The ATP-cone domain of the transcriptional repressor NrdR from Streptococcus pneumoniae posed a problem of mixed chemistry: its helical surface placed exposed nonpolar side chains between acidic and basic groups. An antibody Fv had to cover the former while leaving the charges paired or solvated. All structures and outcomes here were computed, with each verdict resting on a predicted interface rather than an experiment.

Target sequence: LVVVKKDGTREQFSRDKIFNGIIRSAQKRPVSSDEINMVVNRIEQKLRGRNENEIQSEDIGSLVMEELAELDEITYVRFASVYRSFKDVSE

Starting design: VH: QVQLVQSGAEVKKPGASVKVSCKASGYTFTKHFMHWVRQAPGQGLEWVGWIFIRRDSAFYAQKFRGRVTMTRDTSISTAYMELSRLRSDDTAVYYCARGRVIFGINIHALDPWGRGTLVTVSS VL: QAVLTQPPSVSGAPGQRVTISCTGSSSISGGGQVVHWYQQLPGTAPKLLIYENDERPSGVPDRFSGSKSGTSASLAITGLQAEDEADYYCQSLDLSTLTFVFGGGTQLTVL

Predicted structure:
């Protein structure tokens, strides 16, 4: 499963990038690592269920924001604030 | 069409409280933030806080913590802002404005705005 | 302690180009936060004019444009018209405090 970024570069889908991006936004919030893992699992299942070889990084960002709005609105606000490019979250 | 209809003007004495309402229509009320912004006569815009409607979770500017409460009633698509222990310098027009949770566009931008509710605090 | 600084006023003649600056303190601008712009016509509520630095909502004429470079954002109005006479506010989010911050506003006069 390949991720196409906004600048056209390609990389392999990485659960760890998504997880680490959420962890950074969830600092000092009542959100467990288990909850974040379940969020990442649901996102991966949705993406792989499309039967597509490539996905846009914007689609990942959208799914993360949808999940975080249900999980913790402060985490959502922090994540959304840096979302202009999904690549920035993976650092 | 998206609309935010606010309650009418209020005149209050110092020490009283005021509760302003903002009725939303034309969109899914529970999926978005509602912000409150005030403007004193002849002055600029001042952010008061937001409420995330779905979770009934509010966040206030430090200046207003302890005096402001933001609530909502999802059965009538209405958000509320209550400001207590009013002072003369709380005289302002109070606006509600929608903060959209829509993917990738105007996150943290405010659109639309209500027409405002004038709150006058005088002895 | 986030601050967005705008000039208090600008003016221009019909047909001219004007720009309005919006400069953020390091906690906003250094964080890479986007800037939104609002127009407030006399006696009315603010209206979203430009979002995410340079995007125009539907219904906003293309003579309004925005840009951002480093700590500074700019709203440009070309082909200035009398109905552009209004107050203009920039707005951003201070990520460190999660505080919405407005600039002080700029009064545009069309001469």
């Amino acid at each position: 499963l390949v991720v196409v970024k906004k600048d056209g570069t390609r990389e392999q889908f990485s659960r760890d990038k998504i997880f680490n991006g959420i962890i950074r936004s969830a600092q000092k919030r009542p959100v467990s690592s288990d909850e974040i893992n379940m969020v990442v699992n649901r996102i991966e299942q949705k993406l792989r269920g499309r039967n597509e070889n490539e996905i846009q990084s914007e689609d990942i960002g959208s799914l993360v924001m949808e999940e975080l709005a249900e999980l913790d609105e402060i985490t959502y606000v922090r994540f959304a604030s840096v979302y202009r490019s999904f690549k920035d979250v993976s650092e | 069409q998206v609309q935010l209809v606010q309650s009418g003007a209020e005149v209050k004495k110092p020490g009283a409280s005021v509760k302003v309402s903002c009725k939303a229509s034309g969109y899914t009320f529970t999926k978005h933030f509602m912000h409150w912004v005030r403007q004193a006569p002849g002055q600029g815009l001042e952010w008061v806080g937001w409420i995330f409607i779905r979770r009934d979770s509010a966040f206030y500017a430090q200046k207003f913590r302890g005096r402001v409460t933001m609530t909502r009633d999802t059965s009538i698509s209405t958000a509320y802002m209550e400001l207590s222990r009013l002072r003369s310098d709380d005289t302002a027009v109070y606006y509600c404005a929608r903060g959209r949770v829509i993917f990738g566009i105007n996150i943290h931008a405010l659109d639309p705005w209500g027409r405002g509710t004038l709150v006058t605090v005088s002895s | 302690q986030a601050v967005l600084t705008q000039p208090p006023s600008v003016s221009g003649a019909p047909g001219q180009r004007v720009t309005i600056s919006c400069t953020g303190s390091s906690s906003i601008s250094g964080g890479g936060q986007v800037v939104h712009w609002y127009q407030q016509l006399p006696g009315t509520a603010p209206k979203l004019l430009i979002y995410e630095n340079d995007e125009r909502p539907s219904g906003v004429p293309d003579r309004f444009s925005g840009s951002k470079s480093g700590t500074s954002a700019s709203l440009a109005i070309t082909g200035l018209q009398a109905e552009d006479e209004a107050d203009y506010y920039c707005q951003s989010l201070d990520l460190s405090t999660l505080t919405f911050v407005f600039g002080g506003g700029t009064q545009l006069t069309v001469l």

Numbering is sequential along each chain, and residues not assigned to VH or VL belong to the target. Each variant was built from and compared with the reference, the best design up to that point.

## Variant 1

VH R55K and G104N with VL I28F and G31P gave much lower predicted affinity. VH R55 had formed a salt bridge with target E73 and a hydrogen bond to the E70 backbone. The variant could not be placed reliably, so the cause remained unresolved.

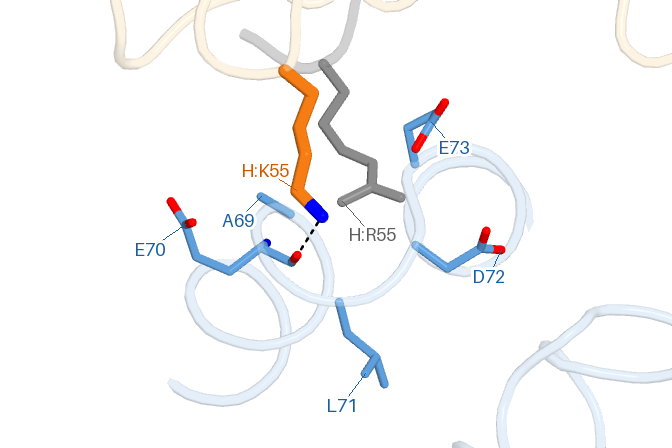
VH R55K is shown beside target A69 to E73, with the old side chain gray, the new one orange and the target blue. The close-ups each come from a single predicted structure, whose polar contacts are dashed; the text goes by what most predictions agree on, which may be fewer bonds.

## Variant 2

With VH F33V, R55N and F103S and VL L95Y, the modelled interface deteriorated sharply. VH F33 had rested against target E73, Y76 and V77, and VL L95 against R78. No dependable binding mode emerged, perhaps because aromatic bulk and a charged partner for E73 were removed together.

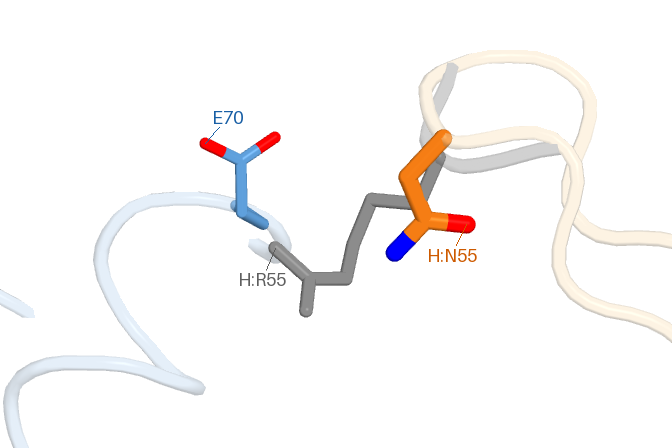
VH R55N is shown near target E70, with the old binder overlaid on the new pose.

## Variant 3

VH V101I, N106P and H108Q with VL G31P gave higher predicted affinity, and all were carried forward. VH P106 lay against target Y76 and A80, whereas the asparagine had lacked a stable contact. The pose shifted, bringing VH I105 onto M65, while VH Q108 lost the histidine's hydrogen bond to S81. Proline's rigid, nonpolar ring plausibly suited this patch, although its contribution was not isolated.

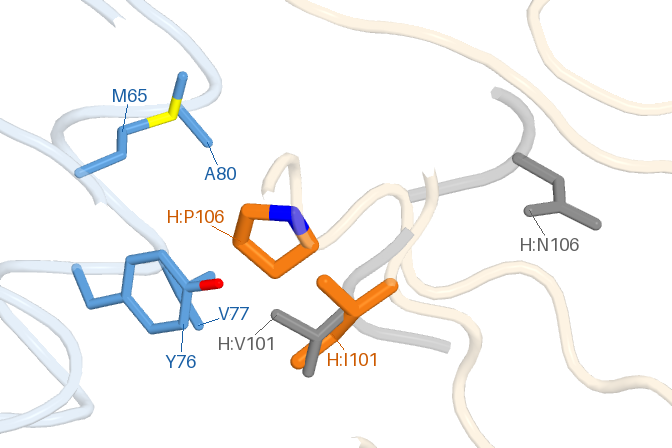
VH N106P and V101I are shown with target M65, Y76, V77 and A80, with the old binder overlaid on the new pose.

## Variant 4

After VH W50R and F52Y and VL V34D and L93M, predicted affinity was far lower. VH W50 had covered target E73 and I74, VH F52 had met A69, E73 and Y76, and VL V34 had contacted R84. Introducing charges at two packing positions may have been disruptive, but the complex was too uncertain to tell.

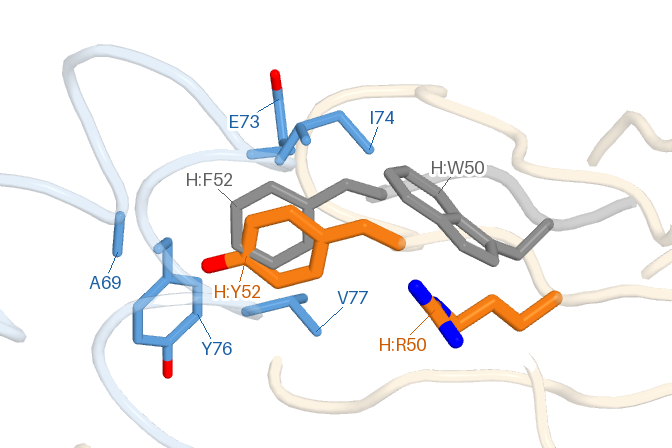
VH F52Y and W50R appear with target A69, E73, I74, Y76 and V77.

## Variant 5

VH F33L, R55K, G104N and L110F improved the modelled interface, making this variant the reference. VH N104 formed hydrogen bonds with target S62 and E66, using an amide that glycine lacks. VH K55 kept the bond to the E70 backbone but lost the E73 salt bridge, and VH L33 only grazed V77. The new polar contacts may have helped offset these losses.

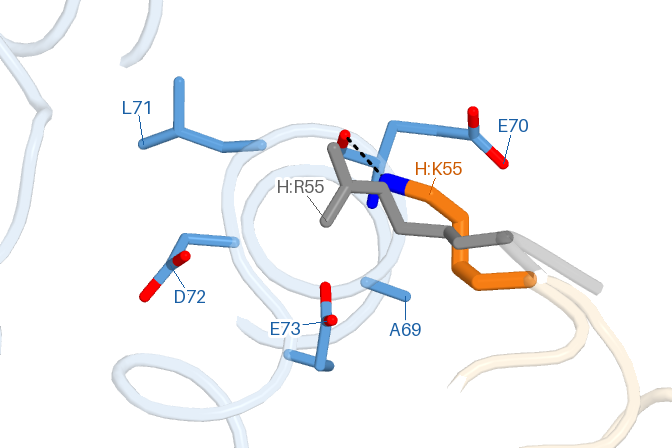
VH R55K appears beside target A69 to E73.

## Variant 6

Combining VH I107K with VL I28F, V35A and T97S left predicted affinity much lower. Only VH I107 had made a persistent contact, with target R84, and the variant adopted no reliable pose. VL I28F was shared with variant 1, which made it a suspect without establishing its role.

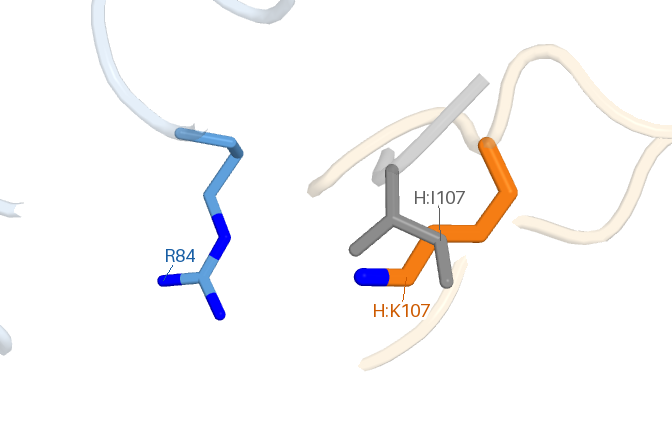
VH I107K is shown near target R84.

## Variant 7

With VH K31R, R54K and Q108F and VL L98I, the modelled interface deteriorated. VH F108 exchanged a hydrogen bond to the target V77 backbone for packing against V77, A80 and S81. VH K54 retained the E70 salt bridge without arginine's packing, and VL I98 moved from R78 to V77. The added nonpolar contact apparently did not compensate.

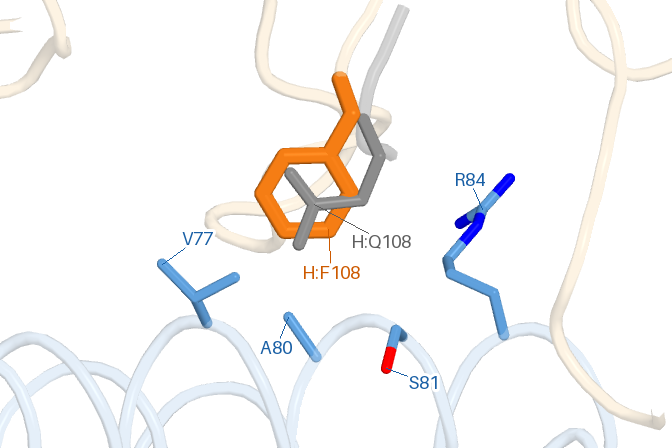
VH Q108F is drawn with target V77, A80, S81 and R84.

## Variant 8

VH L33F, K55R, S57T and N104G resulted in lower predicted affinity. VH F33 and R55 regained contacts with target E73, and VH T57 bonded to it as serine had. However, VH G104 gave up the bonds to S62 and E66, while VH W50 and F59 lost contact with V77 and I74, respectively. The cost may have been spread across these losses.

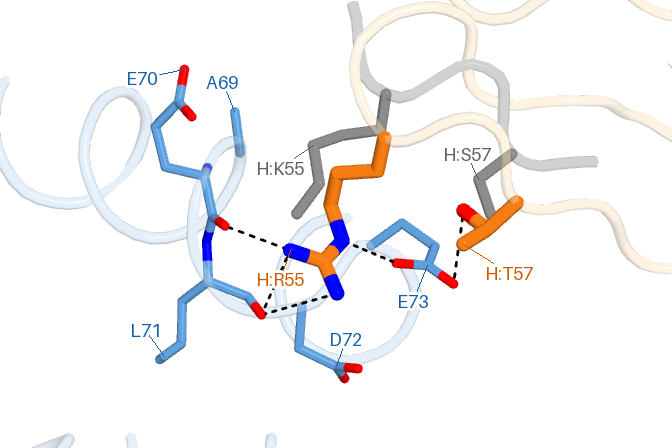
VH K55R and S57T are shown beside target A69 to E73.

## Variant 9

VH R100L, I101P, F103N and Q108H made the modelled interface deteriorate greatly. VH L100 gained packing against target Y76 and A80, and VH H108 against V77, A80 and S81, while the bonds from VH N104 to S62 rearranged. The contacts did not explain so large a decline.

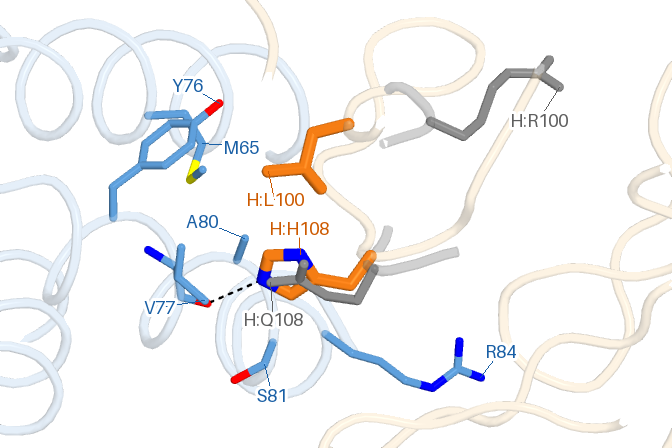
VH Q108H and R100L appear with target M65, Y76, V77, A80, S81 and R84.

## Variant 10

For VH S57T, I105P and P106N with VL P31G, predicted affinity was far lower. VH I105 and P106 had together covered target G61, M65, Y76, A80 and Y83. No trustworthy pose remained, possibly because moving the proline reshaped this nonpolar segment of CDR-H3.

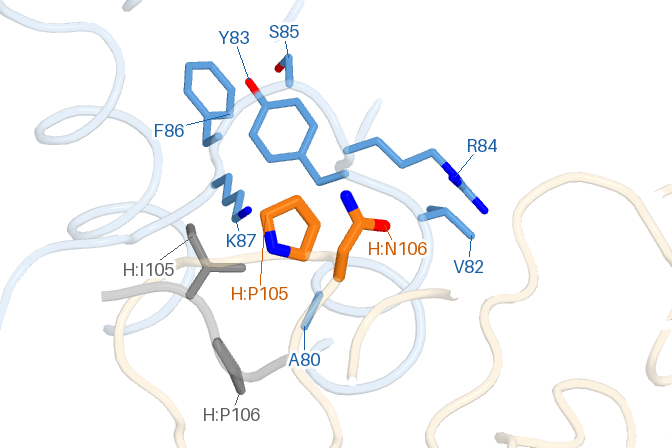
VH I105P and P106N are shown with target A80 and V82 to K87, with the old binder overlaid on the new pose.

## Variant 11

VH G99E, F103N and I107K with VL V35A gave higher predicted affinity and entered the reference. VH K107 lost the packing against target R84 and approached the like-charged K87, which did not explain a gain. Elsewhere, VH Q108 and the VL G32 backbone acquired hydrogen bonds to R84, and VH L33 reached Y76, suggesting an indirect benefit.

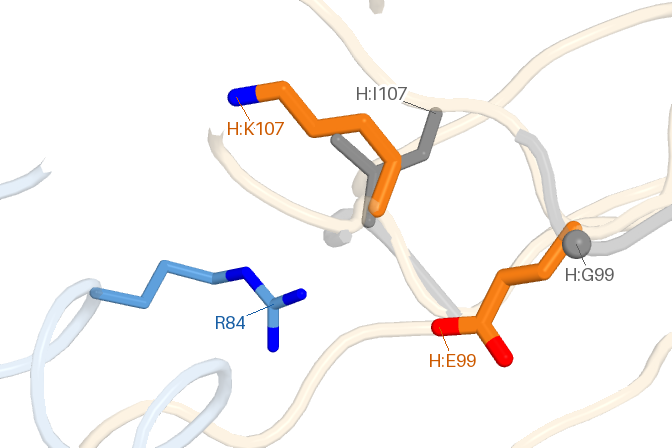
VH I107K and G99E are drawn with target R84.

## Variant 12

Following VH K55R, P106N and Q108H and VL P31G, the modelled interface deteriorated severely. VH R55 and H108 preserved most earlier contacts. VH N106 merely brushed target R84, where proline had covered M65, Y76 and A80, so this substitution seemed the likeliest contributor.

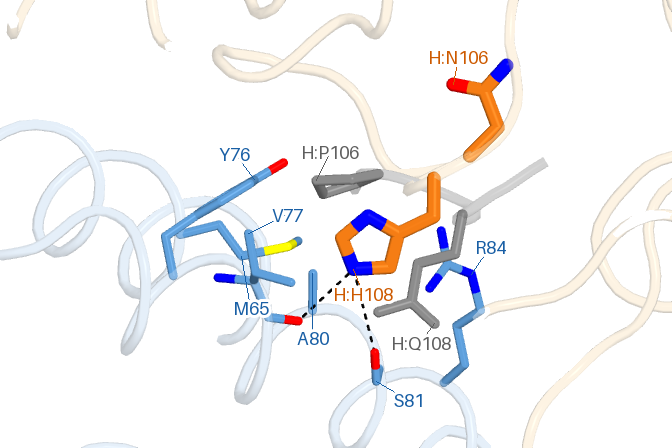
VH Q108H and P106N appear with target M65, Y76, V77, A80, S81 and R84.

## Variant 13

VH K55R, N104G and Q108H with VL G32S left predicted affinity essentially unchanged, and the reference stood. VH H108 kept hydrogen bonds to target V77 and S81, though not R84. VH G104 lost the bonds to S62 while VH N103 gained one to E58, suggesting that the S62 bonds were dispensable in this setting.

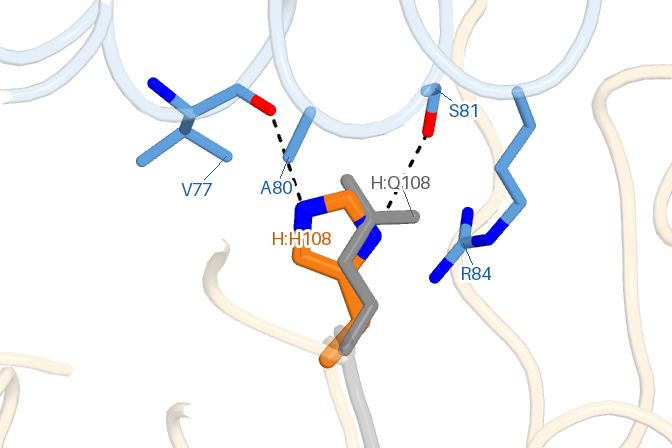
VH Q108H is shown with target V77, A80, S81 and R84.

## Variant 14

With VH F52Y, S57N and I105W and VL G32S, the modelled interface was comparable, and none was retained. VH W105 extended beyond target G61 and Y83 to neighbours including M65, F79 and F86. Meanwhile VH K55 lost its E73 salt bridge and VH Q108 its bond to S81, which may have cancelled any benefit from the larger ring.

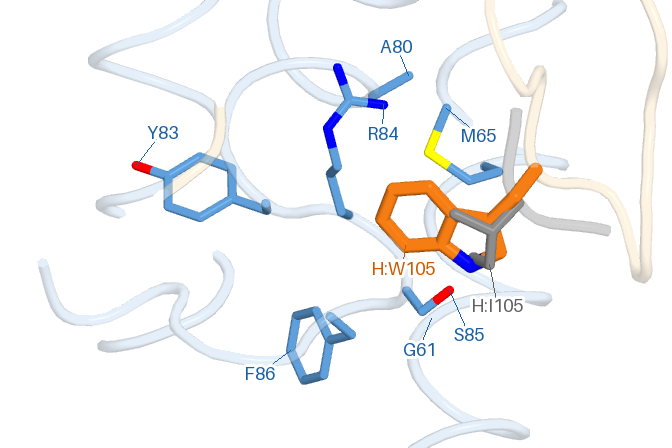
VH I105W is drawn with target G61, M65, A80 and Y83 to F86.

## Variant 15

VH L33F, K107I and Q108H with VL F100Y produced lower predicted affinity. VH I107 removed the like charge near target K87, but VH H108 lacked glutamine's contacts with A80 and S81. CDR-H2 also lost contacts with A69, I74 and V77, so looser packing may have outweighed any electrostatic relief.

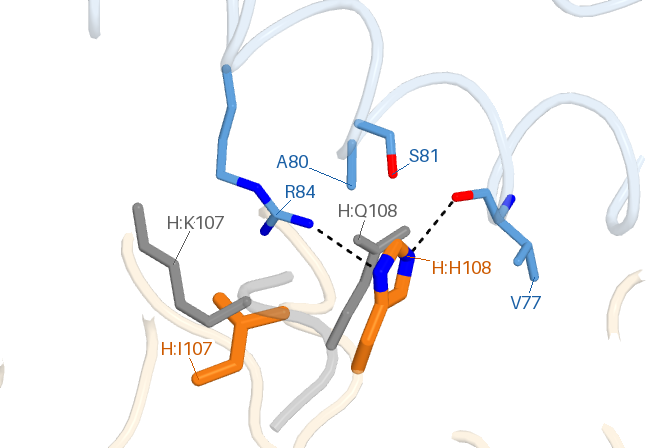
VH Q108H and K107I appear with target V77, A80, S81 and R84.

## Variant 16

When VH K55R, P106N and Q108F were combined with VL P31G, predicted affinity was much lower. VH F108 made none of glutamine's hydrogen bonds to target V77, S81 and R84. VH N106 still contacted Y76 and A80, hinting that proline had contributed loop shape as well as contact.

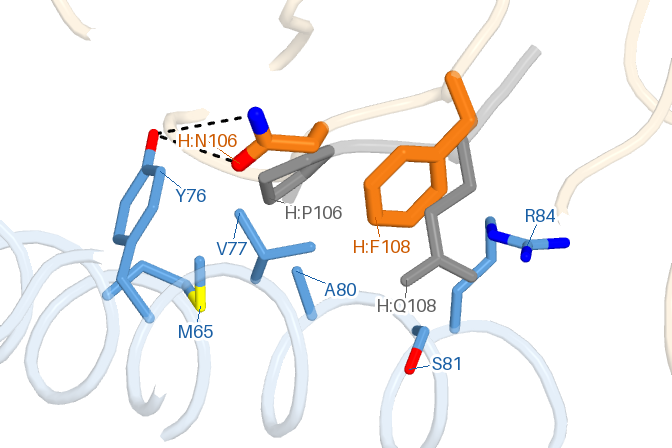
VH Q108F and P106N are shown with target M65, Y76, V77, A80, S81 and R84.

## Variant 17

VH L33F and K55R with VL P31G and L93F left the modelled interface about level, and the reference was kept. VH R55 maintained the polar contacts with target E70 and E73, while VH F33 and VL F93 met V77. Tolerance of VL P31G here pointed to VH P106N as the more probable shared liability in variants 10, 12 and 16.

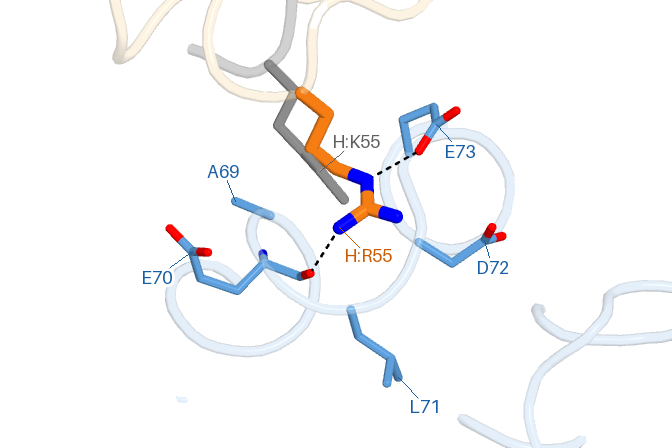
VH R55 from the K55R substitution is drawn beside target A69 to E73.

## Final design and preferences of the site

Variant 11 was the best overall, with far higher predicted affinity than the start. It accumulated the substitutions of variants 3, 5 and 11.

Final sequence: VH: QVQLVQSGAEVKKPGASVKVSCKASGYTFTKHLMHWVRQAPGQGLEWVGWIFIRKDSAFYAQKFRGRVTMTRDTSISTAYMELSRLRSDDTAVYYCARERIINNIPKQAFDPWGRGTLVTVSS VL: QAVLTQPPSVSGAPGQRVTISCTGSSSISGPGQVAHWYQQLPGTAPKLLIYENDERPSGVPDRFSGSKSGTSASLAITGLQAEDEADYYCQSLDLSTLTFVFGGGTQLTVL

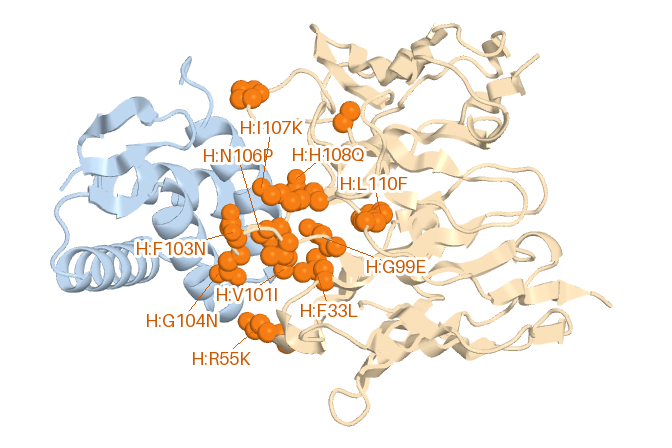
The final complex shows the target in pale blue and the binder in pale orange, with side chains changed from the start as orange spheres.

The predictions favored basic side chains at VH 54 and 55 facing target E70 and E73, with lysine or arginine accepted at VH 55 and a hydrogen-bond donor at VH 57. Aromatic VH W50, F52 and F59 covered target A69, I74, Y76 and V77, while VL L95 and L98 lay along R78. In CDR-H3, the models favored a hydrophobic residue at VH 105, proline at VH 106 against target M65, Y76 and A80, and a hydrogen-bonding side chain such as glutamine at VH 108. Target R84 was met by VL V34, acidic VL E52 and the VL G32 backbone.

The predictions disfavored combinations that removed VH P106, put phenylalanine at VH 108 or VL 28, or placed charges at VH 50 and VL 34. Extra bulk did not reliably raise predicted affinity. Because substitutions were always made in groups, each positional preference remained an inference.